User: How does the starting design sit on its target? It is an antibody Fv against small ribosomal subunit protein bS16 from the Patescibacteria group.

Target: MLVIKLHRVGVRRKTFYRIVVVDKKVKKGGKNLDILGFWQPSKDYKKIDTTKVKSWQAQGAKLSKGVTALISQLHK

Starting Fv: VH: QVQLVESGGGLIQPGGSLRLSCAVSGFTFSSYAMTWVRQAPGKGLEWVSVIYTSGDINYADSVVGRFTISRDNSKNTLYLQMNSLRAEDTAVYYCASFSTIITSGSYENYWGQGTLVTVSS VL: DIQMTQSPSTLSASVGDRVTITCRASQSDTIYFAWYQQKPGKAPKLLIYDASYLQSGVPSRFSGSGSGTEFTLTISSLQPDDFATYYCQQLDSSFTWTFGQGTKVDIK

Predicted starting complex, target first:
Amino acid sequence: MLVIKLHRVGVRRKTFYRIVVVDKKVKKGGKNLDILGFWQPSKDYKKIDTTKVKSWQAQGAKLSKGVTALISQLHK
Amino acid sequence: QVQLVESGGGLIQPGGSLRLSCAVSGFTFSSYAMTWVRQAPGKGLEWVSVIYTSGDINYADSVVGRFTISRDNSKNTLYLQMNSLRAEDTAVYYCASFSTIITSGSYENYWGQGTLVTVSS
Amino acid sequence: DIQMTQSPSTLSASVGDRVTITCRASQSDTIYFAWYQQKPGKAPKLLIYDASYLQSGVPSRFSGSGSGTEFTLTISSLQPDDFATYYCQQLDSSFTWTFGQGTKVDIK
């Protein structure tokens, strides 16, 4: 099952997330299929390749709750 | 009509202080990161500081400890408090706004026309 | 500490020429990259955001490309309005902004 999710990275209390595509049937620590962007919460800064998101969704990828919330914020 | 209008520039002696303002209209101020960029006469662009919509702040090394960026969302105004001014701070100071959401769709970036700060004995 | 090296520093070109300007970052941790045009006495104008997206209202003769440490601005057919100074700008993973030193495009 393909999922577009947030992958927490960063240390020293400066958390940021990569937006990644994974197969949930692969073991933890498995290779990301794609990287679609990032989100830095402390800056309220986000970069999202919406063309790739749509492409992966067409291939059956599901959005996590976190990614769904981020995409809802891409209005004007 | 988007407008960014800087003010507060002028002539000051080394060691002095100035406060720059940038009055903003024509867009939802609280939804954009705000930055100061300066340009010394005949020279290139130099980033000074940024304040994000979250209130998080970053400074260029050349100004950290001397300059303070702030914003007042109720007045749609960006500020730069400049203390301990040096001759190398002489520049036109621009305020600018920029999107913190990057997609293939659209991006907004607005600049003021700048205010001159001259630090000279 | 990140250095953006723009090349060339100046160039002379004729109307109709293809112009290419390159920026090289000293490190590959760029998270955002942009190109600006500036004319004397004016504020900078954004041309290209996120390395390759054309800003609204910018002519299609402008294009950007690159990733990692090397980024390129191309003007496919130079017009009289394009004689200006061009700056690259980078945002790194520490959210530090850096501008290149500029490329002045003069009429030949």

Reply: All structures and outcomes here are model predictions, and experiments might show otherwise. Numbering runs sequentially along each chain.

Heavy T100 and I102 in CDR-H3 form backbone hydrogen bonds with the target strand at K46 and I48. Heavy Y52, S54 and D56 surround target K43, with D56 making a salt bridge, while light D50 pairs with target K47. Light L91 and F95 lie against target Y45.

User: What happens with heavy Y52→T/S99→D/I102→F/T103→D?

Reply: This variant ranks far lower than the start and has no reliable pose. Y52 covered target K43, I102 lay along Y45 and K47, and T103 met T50 and L74. A charge beside that leucine may be costly, but no swap is isolated.

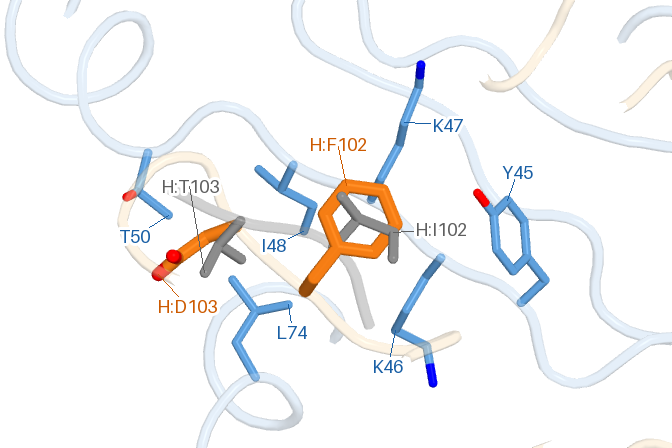
Heavy I102→F/T103→D near target Y45, K47 and L74, with old side chains gray, new ones orange and the target blue. Only one of the repeated predictions is pictured each time, with dashes for its possible hydrogen bonds; the description keeps to bonds found in a majority of the models.

User: And heavy Y52→F/S54→D/D56→H/S99→G?

Reply: It is computed to be strongly unfavorable, and its placement is uncertain. The swaps remove the serine that hydrogen-bonded to the target's S42 backbone and the aspartate paired with K43, which plausibly loosens CDR-H2.

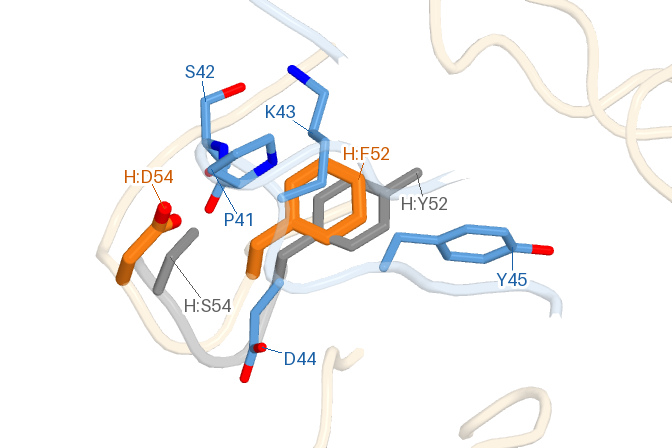
Heavy S54→D/Y52→F, overlaid on the earlier pose, near target S42 and K43.

User: What about heavy N58→D?

Reply: It ranks higher and becomes the parent. The asparagine had no lasting target contact, whereas the similarly sized aspartate joins heavy D56 in salt-bridging target K43. That added charge pairing probably explains the gain.

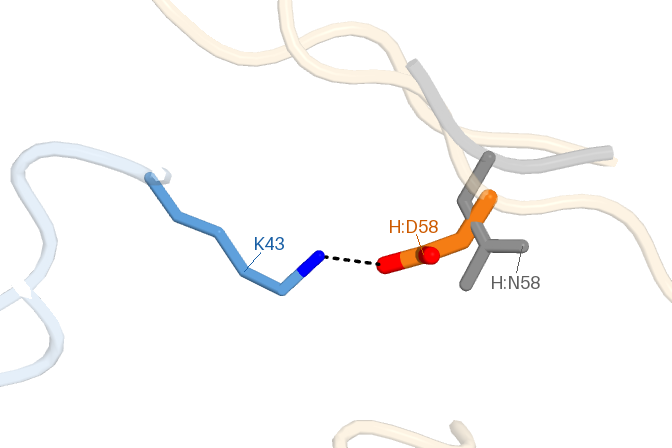
Heavy N58→D beside target K43.

User: How does light Y32→K fare?

Reply: It is predicted to destabilize the complex greatly. Both side chains only graze target Y45, so the contacts don't explain it. Losing the ring, or adding positive charge near a lysine-rich strand, might be responsible.

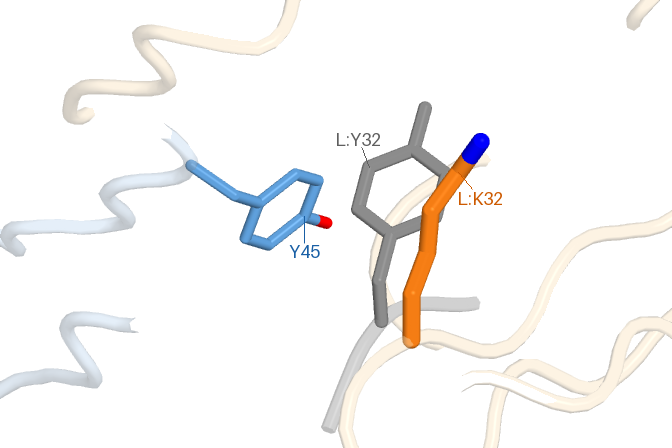
Light Y32→K beside target Y45.

User: Heavy D56→H/T100→Q/I102→Y?

Reply: This variant is inferior by the score. Q100 adds hydrogen bonds to the target backbone at K43 and D44, and Y102 trades target Y45 for F38. However, the salt bridge from heavy 56 disappears, as does light I31's backbone hydrogen bond to target K47. Those losses may outweigh the additions.

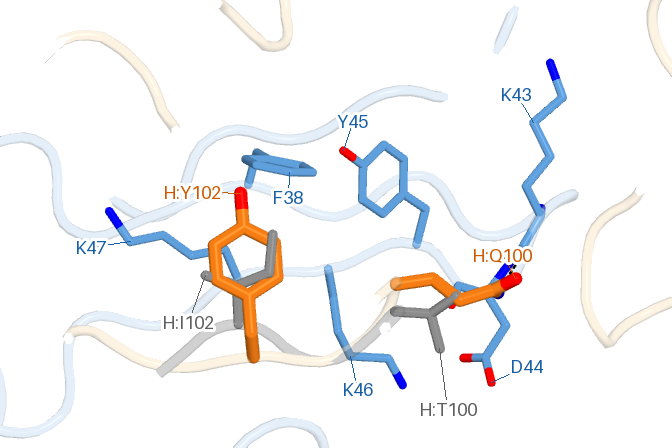
Heavy I102→Y/T100→Q near target F38, K43, D44 and Y45.

User: What does heavy T53→V/T100→P with light F95→I do?

Reply: It ranks much lower, and no dependable arrangement emerges. Valine cannot keep T53's hydrogen bond to target D44, proline lacks the backbone NH used in strand pairing, and isoleucine removes a ring that touched target F16, Q40, K43 and Y45. Any of these could matter.

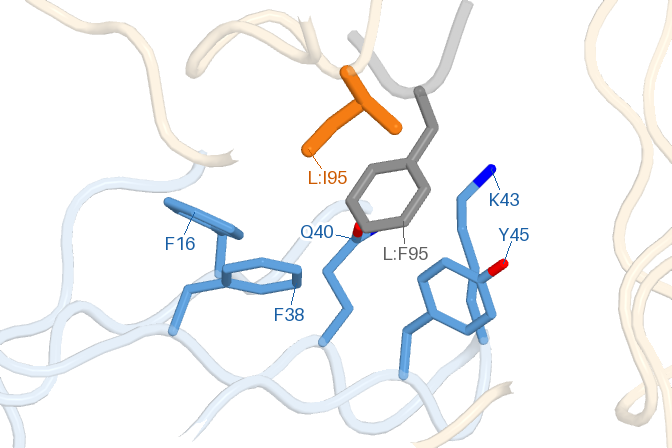
Light F95→I near target F16, Q40, K43 and Y45.

User: And heavy T100→G with light Y53→V/L91→F?

Reply: The combination is computed to be highly unfavorable, with the pose unresolved. Heavy T100 and light L91 both rested against target Y45, while light Y53 only brushed D49. Glycine may leave a gap, and phenylalanine may crowd the tyrosine.

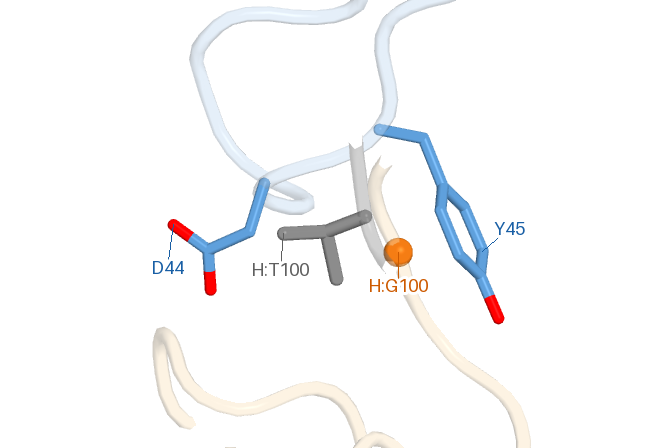
Heavy T100→G near target D44 and Y45.

User: What of heavy T53→S/I101→R/I102→T with light F95→M?

Reply: By the score it is far inferior, and it finds no convincing position. Arginine puts a positive charge where I101 touched target K46, and the swaps at heavy 102 and light 95 alter the nonpolar cover of target Y45. Their separate effects are unknown.

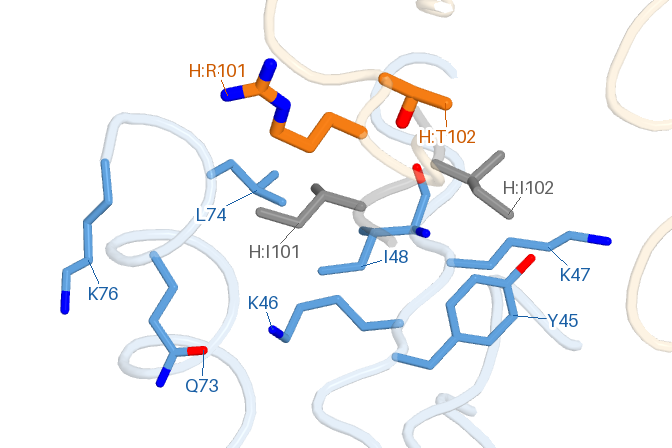
Heavy I102→T/I101→R, overlaid on the earlier pose, near target Y45, K46 and K47.

User: Light S93→Y?

Reply: It ranks about level, so the parent stays. The serine made no consistent contact, while the tyrosine reaches target F16 and F38. Aromatic rings suit that patch, yet the extra contact brings no clear predicted gain.

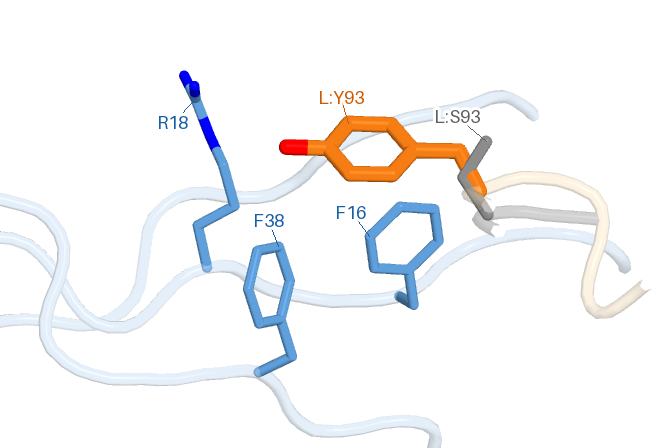
Light S93→Y near target F16, R18 and F38.

User: How about heavy S99→V/T100→M with light F95→Q?

Reply: These swaps are predicted to destabilize the complex severely, leaving its geometry in doubt. All the original residues bordered target Y45, S99 only faintly. Larger heavy-chain residues and a polar replacement for the ring may spoil that fit.

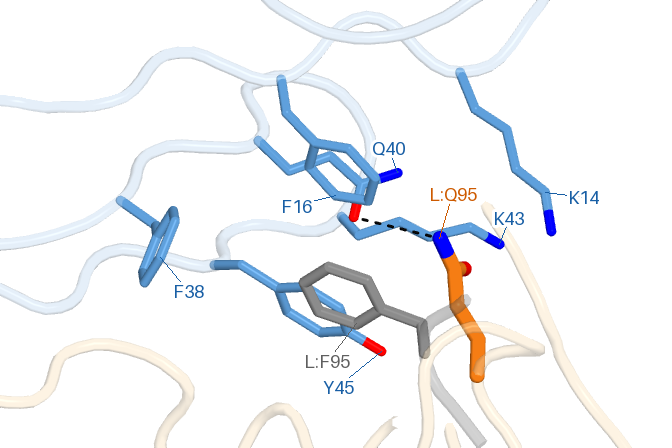
Light F95→Q near target F16, Q40, K43 and Y45.

User: And heavy D56→T/T100→Q/I102→Y?

Reply: It ranks lower. T56 hydrogen-bonds to the target's S42 backbone but cannot salt-bridge K43. Q100 and Y102 repeat their earlier contacts, and heavy S104 gains a hydrogen bond to target D49. Light I31 again loses its bond to K47, and light F95 leaves Y45. With either histidine or threonine at 56, this combination trails the parent.

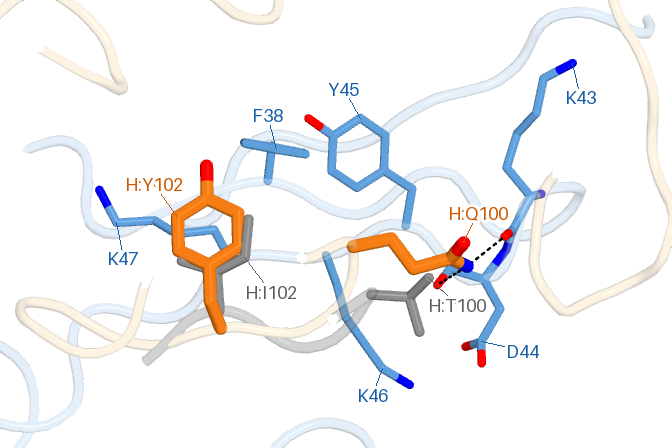
Heavy I102→Y/T100→Q near target F38, K43, Y45 and K47.

User: What comes of heavy Y52→W/I102→V/S104→P with light S93→Y?

Reply: The set is computed to be favorable, and all of it carries forward. W52's broader ring spans target Y45 as well as K43, V102 preserves the strand pairing, and P104 settles against target D49. Light Y93 meets target V9, F16 and F38, and light I31 gains Y45, though heavy I101 leaves K46. Since S93→Y alone was neutral, the gain probably needs one or more of the heavy swaps.

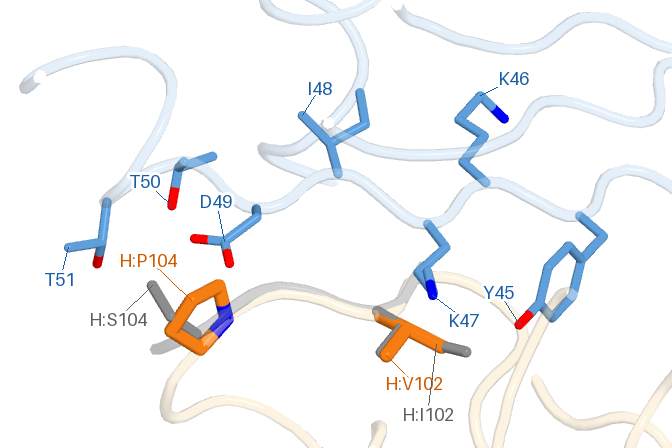
Heavy I102→V/S104→P near target Y45, K47 and D49.

User: Heavy D56→G/D58→S/S99→N/T100→S?

Reply: This ranks far below the new parent. The salt bridges to target K43 vanish, and S100 keeps its backbone bond to K46 but no longer lies against Y45. Heavy T53 regains a hydrogen bond to D44, apparently too little to compensate.

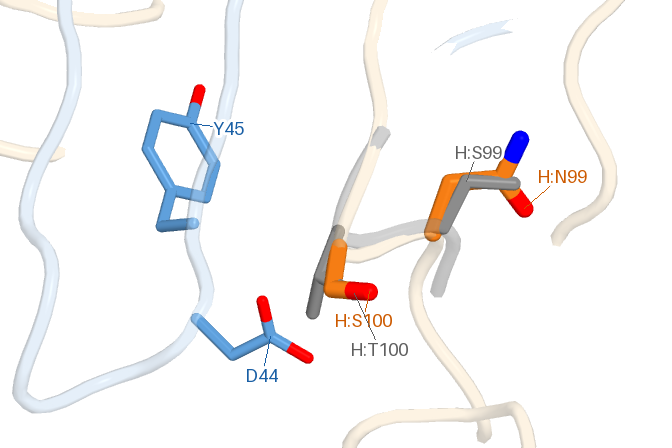
Heavy T100→S/S99→N near target D44 and Y45.

User: What about heavy D56→T with light Y32→W/Y93→D?

Reply: It is inferior by the score. T56 exchanges the salt bridge with target K43 for a hydrogen bond to the S42 backbone. D93 keeps target F16 but loses V9 and F38, a nonpolar patch that should suit a charge poorly. W32 stays peripheral.

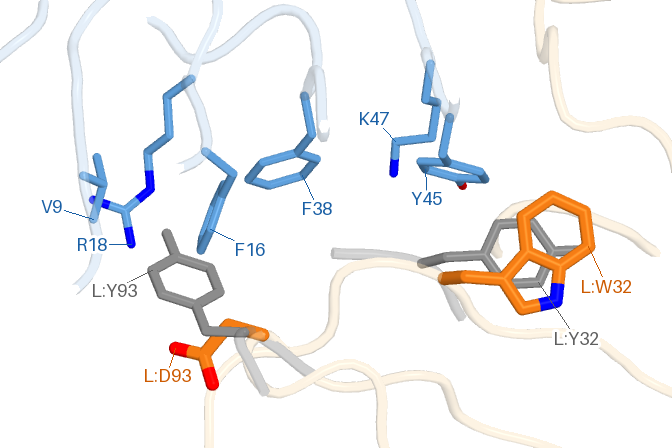
Light Y93→D/Y32→W near target V9, F16, F38 and Y45.

User: And heavy T103→I/N109→E with light Y32→F?

Reply: This variant is predicted to stabilize the complex and becomes the parent. T103 touched target L74, whereas isoleucine also reaches I48, T50 and K76. E109 makes no persistent contact, F32 only skims the target, and light Y53 loses a hydrogen bond to D49. Fuller hydrophobic packing at 103 is the likeliest explanation, though it is not isolated.

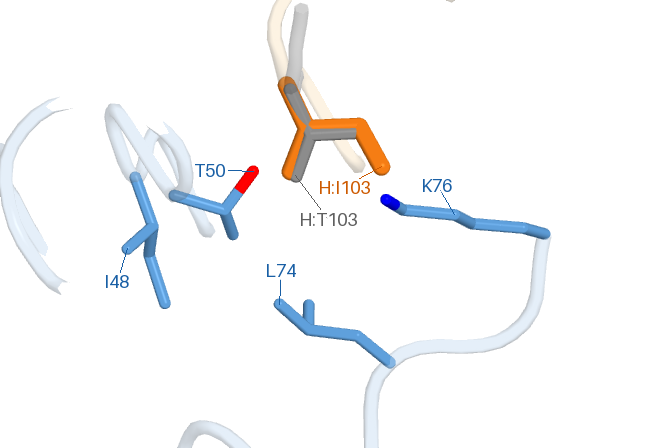
Heavy T103→I among target I48, T50, L74 and K76.

User: Light F95→N?

Reply: It ranks lower. Asparagine hydrogen-bonds to target Q40 and still touches K43, but gives up F16 and Y45, and light I31 also leaves Y45. New hydrogen bonds from light Y53 to target D49 and light Y93 to R18 seem not to replace the aromatic packing.

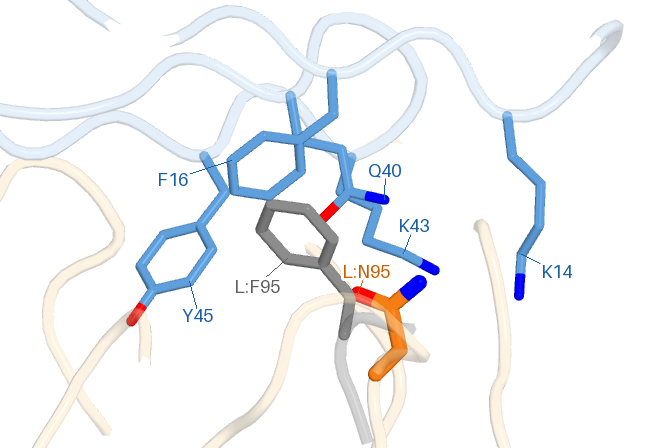
Light F95→N near target F16, Q40, K43 and Y45.

User: Which design is best overall, and what does this target want?

Reply: The best carries heavy Y52→W/N58→D/I102→V/T103→I/S104→P/N109→E and light Y32→F/S93→Y. It ranks far higher than the start, with a confidently predicted interface.

Final Fv: VH: QVQLVESGGGLIQPGGSLRLSCAVSGFTFSSYAMTWVRQAPGKGLEWVSVIWTSGDIDYADSVVGRFTISRDNSKNTLYLQMNSLRAEDTAVYYCASFSTIVIPGSYEEYWGQGTLVTVSS VL: DIQMTQSPSTLSASVGDRVTITCRASQSDTIFFAWYQQKPGKAPKLLIYDASYLQSGVPSRFSGSGSGTEFTLTISSLQPDDFATYYCQQLDYSFTWTFGQGTKVDIK

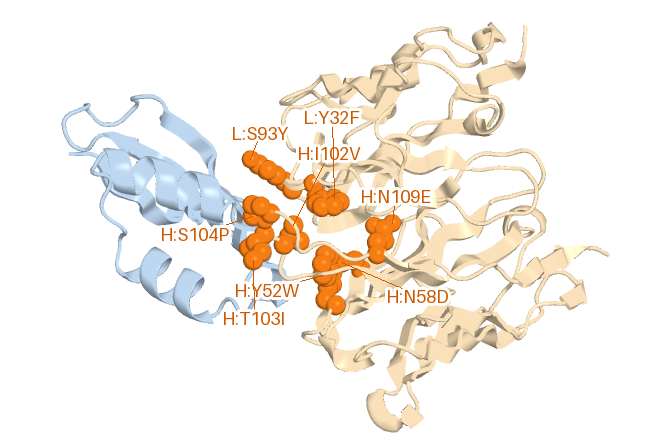
The final complex, with the target pale blue, the binder pale orange and side chains changed from the start as orange spheres.

The predictions favor aspartates at heavy 56 and 58 around target K43, with light D50 retained opposite K47. They favor CDR-H3 backbone pairing with target K46 and I48, with threonine at heavy 100, a compact hydrophobic residue at 102 and isoleucine at 103 toward target L74. Target Y45 and the F16/F38 patch are best covered by rings and nonpolar side chains: heavy W52 and light I31, L91, Y93 and F95.

The predictions argue against lysine at light 32 and against trading the ring at light 95 for a small polar group. Every variant that replaces heavy D56 or T100 also ranks lower, although those swaps always come with others. Extra hydrogen bonds do not appear to make up for lost salt bridges or aromatic packing.